Biochemist: The target is a DUF1320 domain-containing protein from Pseudomonadota.
Target sequence: MAKYCTLADCADPVVAVTNEHLEGADVYVDLALGTAGISPVDAASITLPNAILKAVAVAWAKRLAAIDGSMGDNSLMIDKANQYKTSADMLAKQLNRAALGLAEPTNGGFGSITLGRA
Starting nanobody, the first incumbent: QVQLVESGGGLVQAGGTLKLSCAASGSTGVIYKLAWYRQAPGKQRELVASIFYSGSIDYADSVKGRFTISKDNAENTLYLRMNSLKPEDTAVYYCKARVLNLDGPWEYWGQGTQVTVSS

Computed backbone of the complex, before any changes:
């Protein structure tokens, strides 16, 4: 089942998103989380639905649907696919621990002392 | 680059069983769909079964209950177990993969393996 968004989230007058496209969107979000330095364990702790992850997934799902719709020389669908890729990439750049509500990692911390906790 | 190689085809009597394999090698990215397609003489290529990144499985109505798709992640191999074979299952069977990395989706096909079911 799709992890980050639903078919209803992807309603669009031009592109027709399918469950297969949602499978691809889940892959993209998981890769983007890894690129942002979010471990699989930390990613699994994120409360879903998450607004940023949903937006990324929706954009990529629509890109995949547009790519499928561009088979046979369809310039509108090619333009849509490029538009959605740009949207997904821009949204994915906003992924970080703070934006996702994750605590700072305990391993890999560098010399910080949290005096307010003492 | 992904290379897909099918094997396990052959001649079998109606009612028989075959197991097809599709070995995948070389890859940049994550496979989000693995599928078997078939093409009978004079017909269009049709989807037989798919397995997705989530583990979800779909079958064509004509094979549901008789065919089982599975994969072995350790061996990077996709399987199709075909039971209760009928002459109408005669076709070239193709393995297909859809792969994703951050640059975009990619699609790869195998060369196919012949399955012939005699009456």
């Amino acid at each position: 089942m799709a992890k980050y968004c639903t078919l209803a989230d992807c309603a669009d007058p031009v592109v027709a998103v399918t469950n297969e496209h949602l499978e691809g969107a889940d892959v993209y979000v998981d890769l983007a989380l890894g690129t942002a330095g979010i471990s699989p364990v930390d990613a699994a702790s994120i409360t879903l639905p998450n607004a940023i992850l949903k937006a990324v997934a929706v954009a990529w799902a629509k890109r995949l649907a547009a790519i499928d719709g561009s088979m046979g020389d369809n310039s509108l669908m090619i333009d849509k696919a490029n538009q959605y890729k740009t949207s997904a990439d821009m949204l994915a750049k906003q992924l970080n621990r703070a934006a996702l509500g994750l605590a700072e990692p305990t391993n890999g911390g560098f010399g910080s002392i949290t005096l307010g906790r003492a | 680059q992904v290379q897909l190689v099918e094997s396990g085809g052959g001649l079998v009597q109606a009612g028989g069983t075959l197991k097809l394999s599709c070995a995948a090698s070389g890859s940049t990215g994550v496979i989000y769909k693995l599928a078997w397609y078939r093409q009978a003489p004079g017909k269009q290529r049709e989807l037989v079964a798919s397995i997705f990144y989530s583990g979800s499985i779909d079958y064509a109505d004509s094979v549901k209950g008789r065919f089982t798709i599975s994969k072995d992640n350790a061996e990077n191999t996709l399987y199709l177990r075909m039971n209760s074979l009928k002459p109408e299952d005669t076709a070239v069977y193709y393995c297909k993969a859809r792969v994703l990395n951050l640059d975009g989706p990619w699609e790869y096909w195998g060369q196919g393996t012949q399955v012939t079911v005699s009456s």
Every structure and every verdict on binding here is computed, not measured in a laboratory. Residues are numbered sequentially along each chain. The first round makes two substitutions in the second binding loop, CDR2: Y to K at position 53 and S to D at position 54. How does the pair fare?

Structural biologist: It is predicted to bind far more weakly, so the starting design stays the incumbent. There, binder Y53 packs against target D26 and V27 and hydrogen-bonds to D30, while S54 hydrogen-bonds to target E23 through both its backbone and its side chain. The variant's modelled placement is too uncertain to read new contacts from. One plausible inference is that D54 brings a negative charge towards E23, which is also negative, but the round cannot separate the two substitutions.

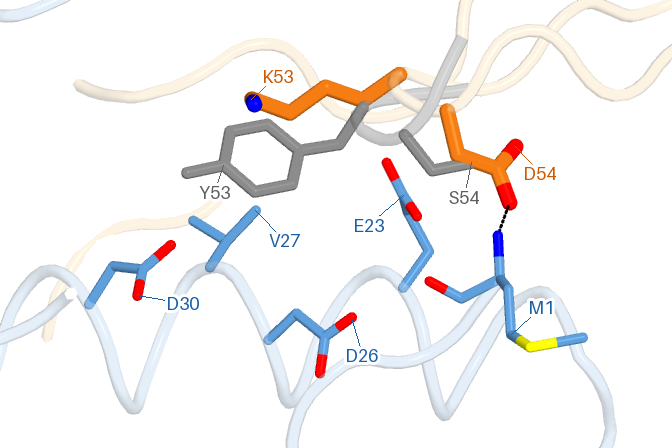
Y53K and S54D on the binder, with the old side chains in gray, the new ones in orange, and target residues M1, E23, D26, V27 and D30 in blue. Here and below, any dashes link polar atoms that lie close in one sampled model; the text counts only contacts that most of the models share.

Biochemist: Now CDR1, the first binding loop: Y to W at position 32, one aromatic for a larger one.

Structural biologist: The variant is predicted to bind more tightly and becomes the incumbent. Y32 packs against target E23 and G24. W32 keeps both and also reaches E20, V27 and L64, while binder L100 picks up a contact with L31. The likely reason is tryptophan's larger aromatic surface, which covers more of the target.

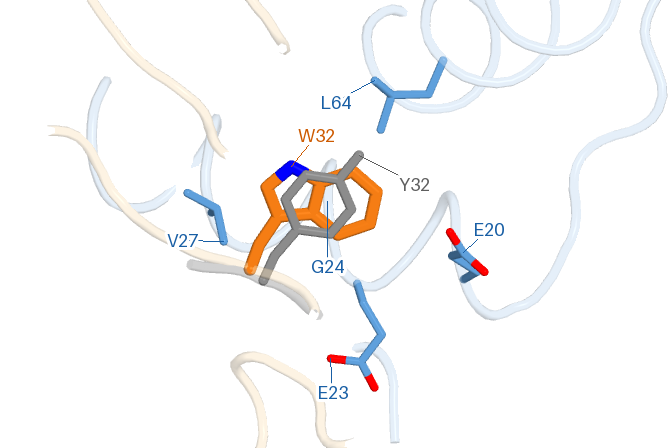
Y32W on the binder, with target residues E20, E23, G24, V27 and L64.

Biochemist: With W32 in place, the substitution is S to A at position 56 in CDR2, which removes a hydroxyl.

Structural biologist: Predicted binding is about the same, and the incumbent is kept. The S56 side chain hydrogen-bonds to the backbone of target M1; A56 loses that bond and only grazes E23. The bond probably contributes little in this model.

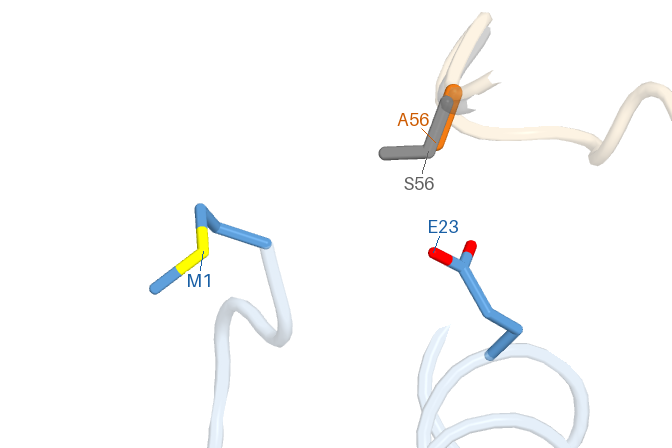
S56A on the binder, with target residues M1 and E23.

Biochemist: Next, CDR3, the third binding loop: L to W at position 100. Does a larger side chain help here too?

Structural biologist: No, this one is predicted to bind far more weakly, and the incumbent stands. L100 packs against target V27, Y28, L31 and W60, an oily and partly aromatic surface. The position of W100 can't be trusted, so its contacts are unknown. My inference is that the space filled by leucine is too small for tryptophan's bulk.

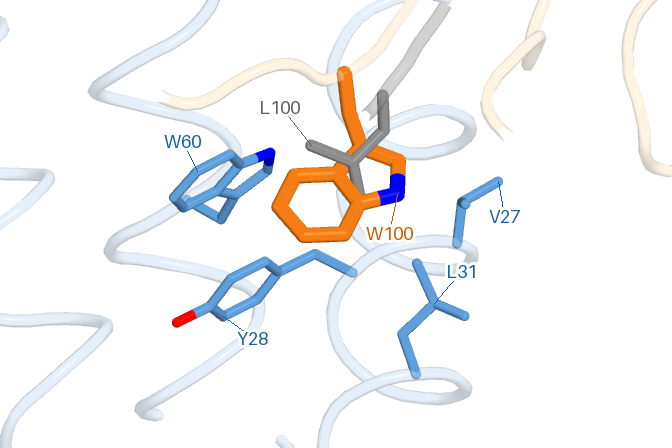
L100W on the binder, with target residues V27, Y28, L31 and W60.

Biochemist: Staying in CDR3, R to Q at position 98 takes away a positive charge but leaves a polar side chain.

Structural biologist: The model expects a large loss: Q98 is predicted to bind far more weakly, and the incumbent is unchanged. R98 forms salt bridges with two acidic target residues, E20 and D68. Glutamine is uncharged and can form neither, which probably accounts for much of the loss, although the variant has no reliable modelled position to check.

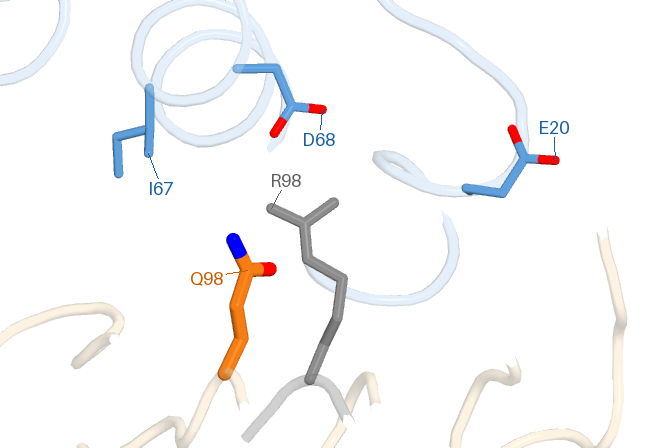
R98Q on the binder, with target residues E20, I67 and D68.

Biochemist: Then what about R to K at the same position, which keeps the charge?

Structural biologist: K98 is predicted to bind more weakly, though the drop is smaller than with glutamine, and R98 remains in the incumbent. Lysine holds the salt bridge with target E20 but loses the one with D68. Binder S56 also loses its bond to the M1 backbone, but removing that bond in the S56A round changed little. The missing partner at D68 is the likelier cause.

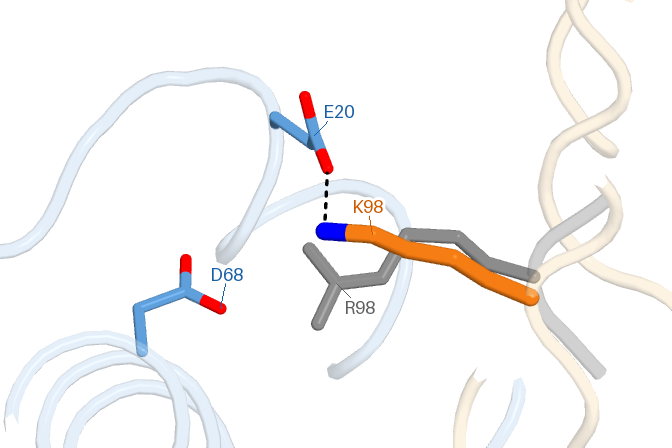
R98K on the binder, with target residues E20 and D68.

Biochemist: Back to CDR2, with S to G at position 54. The side chain disappears altogether.

Structural biologist: The result is predicted to bind far more weakly, so S54 stays. G54 keeps the backbone hydrogen bond to target E23 but has no side chain to make the second one. Nearby, S56 loses its bond to M1 and L100 its contact with L31, while L102 gains contacts with Y28 and L31. The lost side-chain bond to E23 is the most direct explanation, though glycine's flexibility may add to the cost.

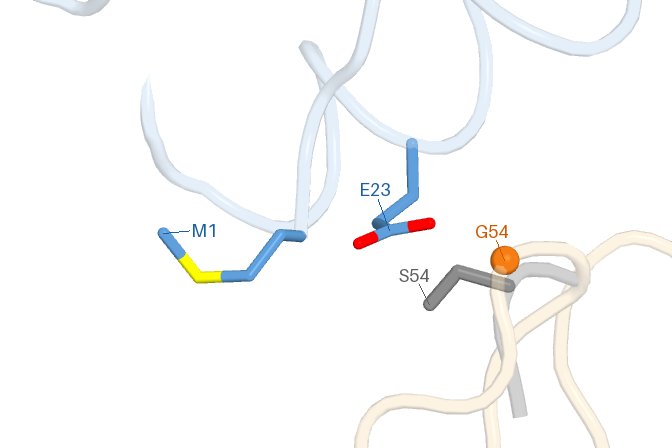
S54G on the binder, with target residues M1 and E23.

Biochemist: Position 100 again, this time L to Y: aromatic, but smaller than tryptophan and carrying a hydroxyl.

Structural biologist: Y100 is also predicted to bind far more weakly, and the incumbent holds. L100's contacts with target V27, Y28, L31 and W60 are again the ones at stake, and again the variant has no dependable placement. As with tryptophan, a bulky ring seems to suit this spot poorly.

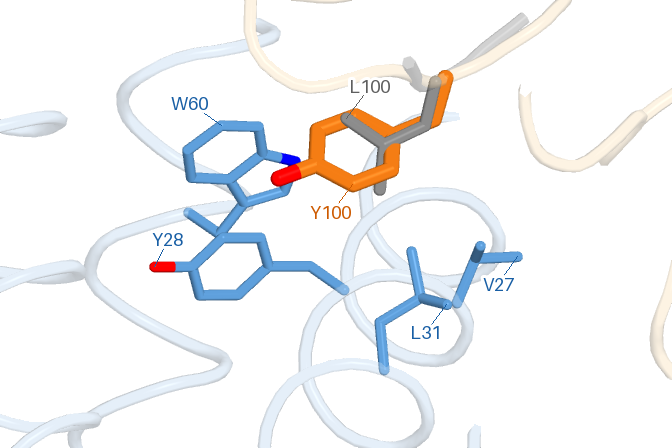
L100Y on the binder, with target residues V27, Y28, L31 and W60.

Biochemist: In CDR1, K to V at position 33 swaps a charged side chain for a small oily one.

Structural biologist: This is predicted to bind more tightly, and V33 joins W32 in the incumbent. That may surprise, because K33 both packs against target E20 and forms a salt bridge with it, and V33 keeps only the packing. S54 gains a contact with M1. Perhaps valine avoids the cost of stripping water from a charged lysine, while R98 still offers E20 a positive partner.

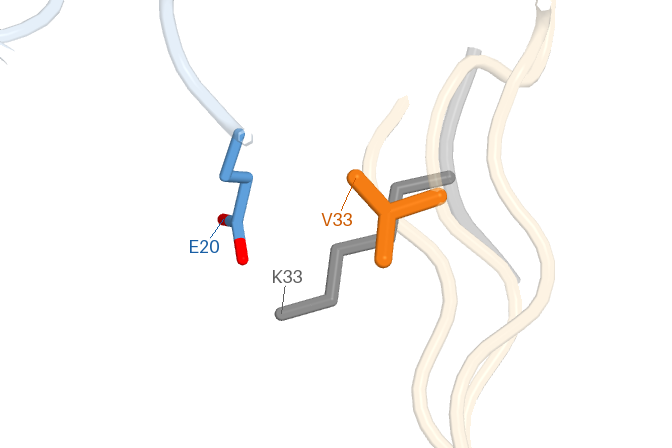
K33V on the binder, with target residue E20.

Biochemist: Two substitutions in CDR3 now: K to E at position 96 and G to I at position 104.

Structural biologist: Together they are predicted to bind far more weakly, and the incumbent is retained. Neither original residue does much: K96 grazes target E20 and G104 grazes R63. The variant cannot be placed with confidence. E96 would put a negative charge near the negative E20, a reasonable suspect, but I104 adds bulk and the round doesn't isolate either.

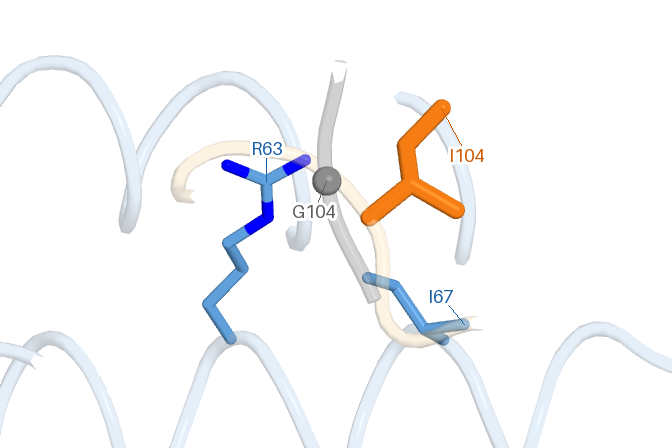
G104I on the binder, with the variant laid onto the earlier design's pose, and target residues R63 and I67.

Biochemist: V to Y at position 30, in CDR1. Can this loop use another aromatic?

Structural biologist: Apparently not: Y30 is predicted to bind more weakly, and V30 stays. Yet the tyrosine keeps valine's contact with target V27 and adds one with L31. The contacts don't explain the loss.

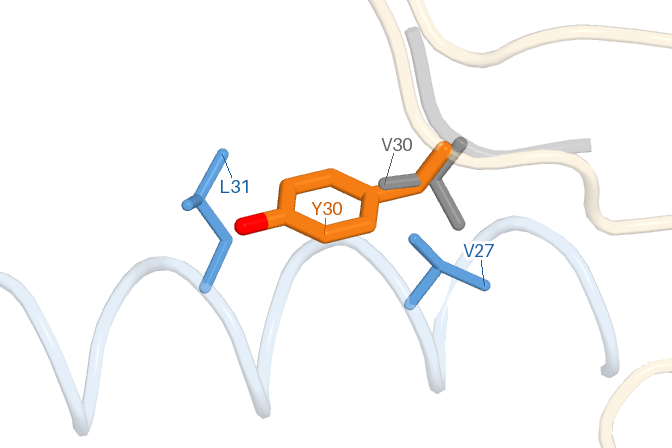
V30Y on the binder, with target residues V27 and L31.

Biochemist: R to Q at position 98 was tried before V33 arrived. Does it fare differently in the present incumbent?

Structural biologist: It doesn't; Q98 is once more predicted to bind far more weakly, leaving the incumbent as it was. R98 still bridges target E20 and D68, and an uncharged glutamine still cannot replace those links. The variant's placement is again unreliable.

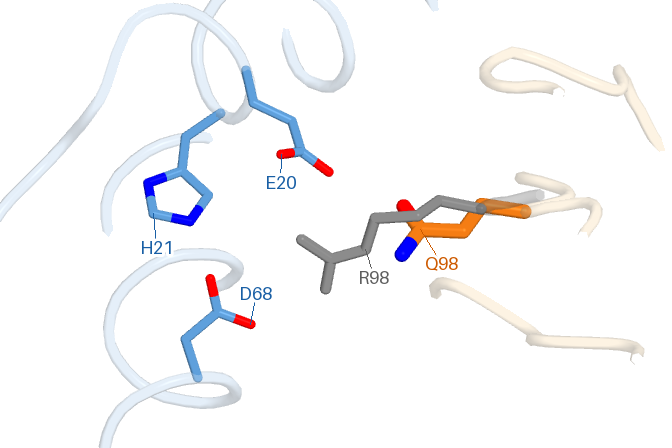
R98Q on the binder, with target residues E20, H21 and D68.

Biochemist: The following round pairs Y to K at position 53, in CDR2, with P to V at position 105, in CDR3.

Structural biologist: The pair is predicted to bind more tightly, and both substitutions enter the incumbent. V105 keeps proline's contacts with target L64 and I67 and adds W60, a good match of oily surfaces. K53, by contrast, gives up tyrosine's hydrogen bonds to E23 and D30 and only brushes V27. Around them, S56 gains a bond to E23, L100 reaches G24 and L102 reaches Y28, while S54 loses its backbone bond to E23 and its contacts with M1. V105 looks the likelier source of the gain, but neither substitution is tested alone.

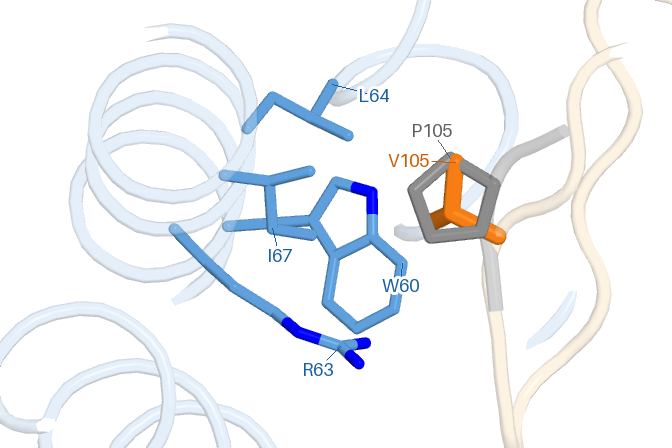
P105V on the binder, with target residues W60, R63, L64 and I67.

Biochemist: Another pair: S to N at position 56 and L to F at position 100.

Structural biologist: That combination is predicted to bind more weakly, so the incumbent stays. N56 keeps the hydrogen bond to target E23 and adds one to the M1 backbone. F100 keeps G24, V27 and Y28 and adds L31 and W60. Against those gains, L102 loses L31 and A32, and W32 no longer packs on E20. Phenylalanine may be crowding its neighbors, but this round alone can't assign the blame.

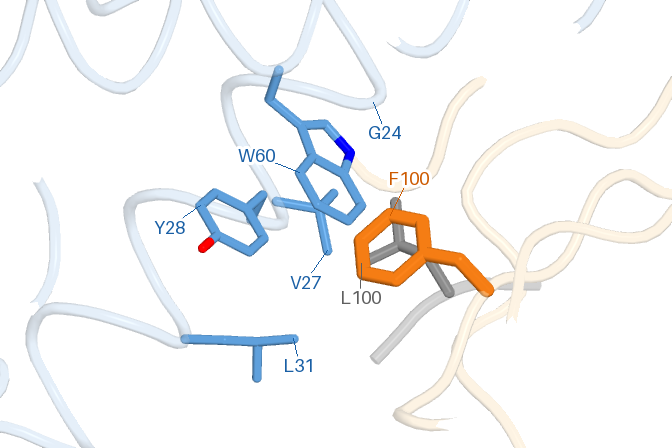
L100F on the binder, with target residues G24, V27, Y28, L31 and W60.

Biochemist: Then take L to F at position 100 by itself.

Structural biologist: Alone, it is still predicted to bind more weakly, and L100 is kept. F100 again gains target L31 and W60, this time losing G24, and L102 again loses A32. The extra ring contacts evidently don't pay for themselves, and bulk remains the simplest inference for all three aromatics tried here.

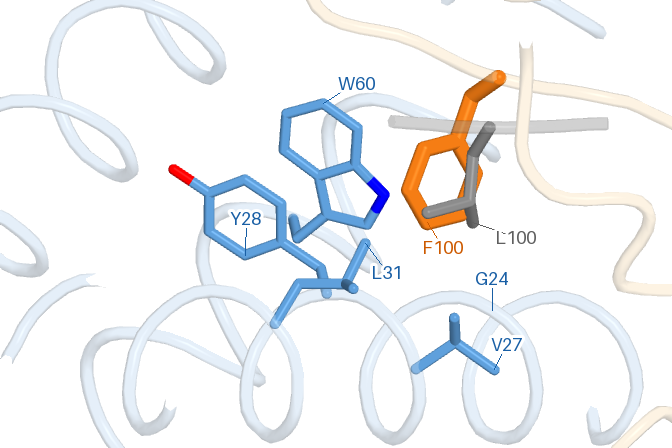
L100F on the binder, viewed without S56N, with target residues G24, V27, Y28, L31 and W60.

Biochemist: And the other half, S to N at position 56 alone?

Structural biologist: Predicted binding is about the same, and the incumbent keeps S56. Both serine and asparagine hydrogen-bond to target E23, which fits the lack of change. The paired round's loss therefore seems to come mainly from F100.

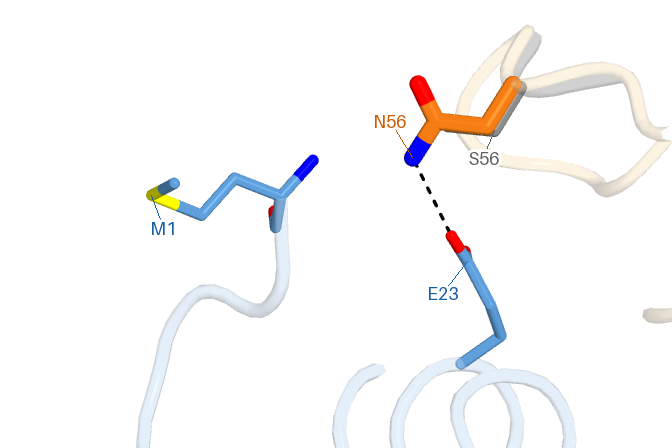
S56N on the binder, with target residues M1 and E23.

Biochemist: Which design is the overall best, and how does it compare with the start?

Structural biologist: It is the incumbent carrying Y32W, K33V, Y53K and P105V, and it is predicted to bind far more tightly than the starting nanobody.
Final nanobody: QVQLVESGGGLVQAGGTLKLSCAASGSTGVIWVLAWYRQAPGKQRELVASIFKSGSIDYADSVKGRFTISKDNAENTLYLRMNSLKPEDTAVYYCKARVLNLDGVWEYWGQGTQVTVSS

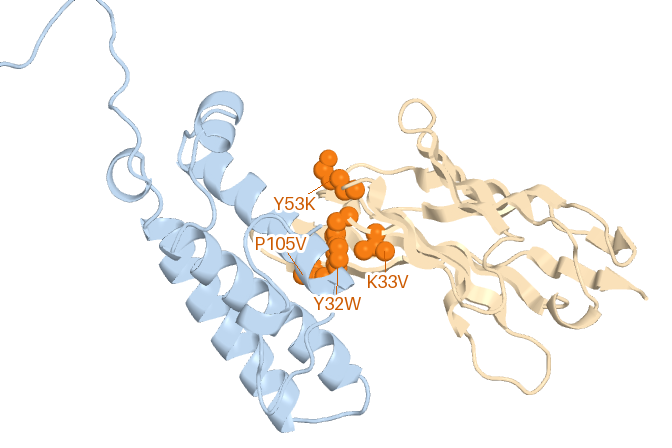
The whole final complex, with the target in pale blue, the binder in pale orange, and the side chains that differ from the start as orange spheres.

Biochemist: So what does this target want from a binder?

Structural biologist: The predictions favor a binder that covers an oily patch and answers the acids beside it. At position 98 they favor arginine, which pairs with both E20 and D68; lysine reaches only E20, and glutamine neither. Position 32 favors a broad aromatic, tryptophan, across E20 to V27 and L64. Position 100 favors leucine against V27 and Y28, and tryptophan, tyrosine and phenylalanine all do worse. L102 adds oily contact with Y28, L31, A32 and T35, though it is never varied.

Small oily side chains are also favored at position 33, beside E20, and at position 30, where valine outdoes tyrosine for unclear reasons. Valine at 105 suits W60, L64 and I67, but its benefit is known only together with K53. Position 54 favors serine, whose side chain bonds to E23, while position 56 tolerates serine, alanine or asparagine.

What to avoid is losing the charge at 98, losing the side chain at 54, or forcing a ring in at 100. New negative charges near E20 and E23 are also suspect, though D54 and E96 were each tried only alongside another substitution. More contacts don't guarantee tighter predicted binding: Y30 and F100 both gain some and still fall behind.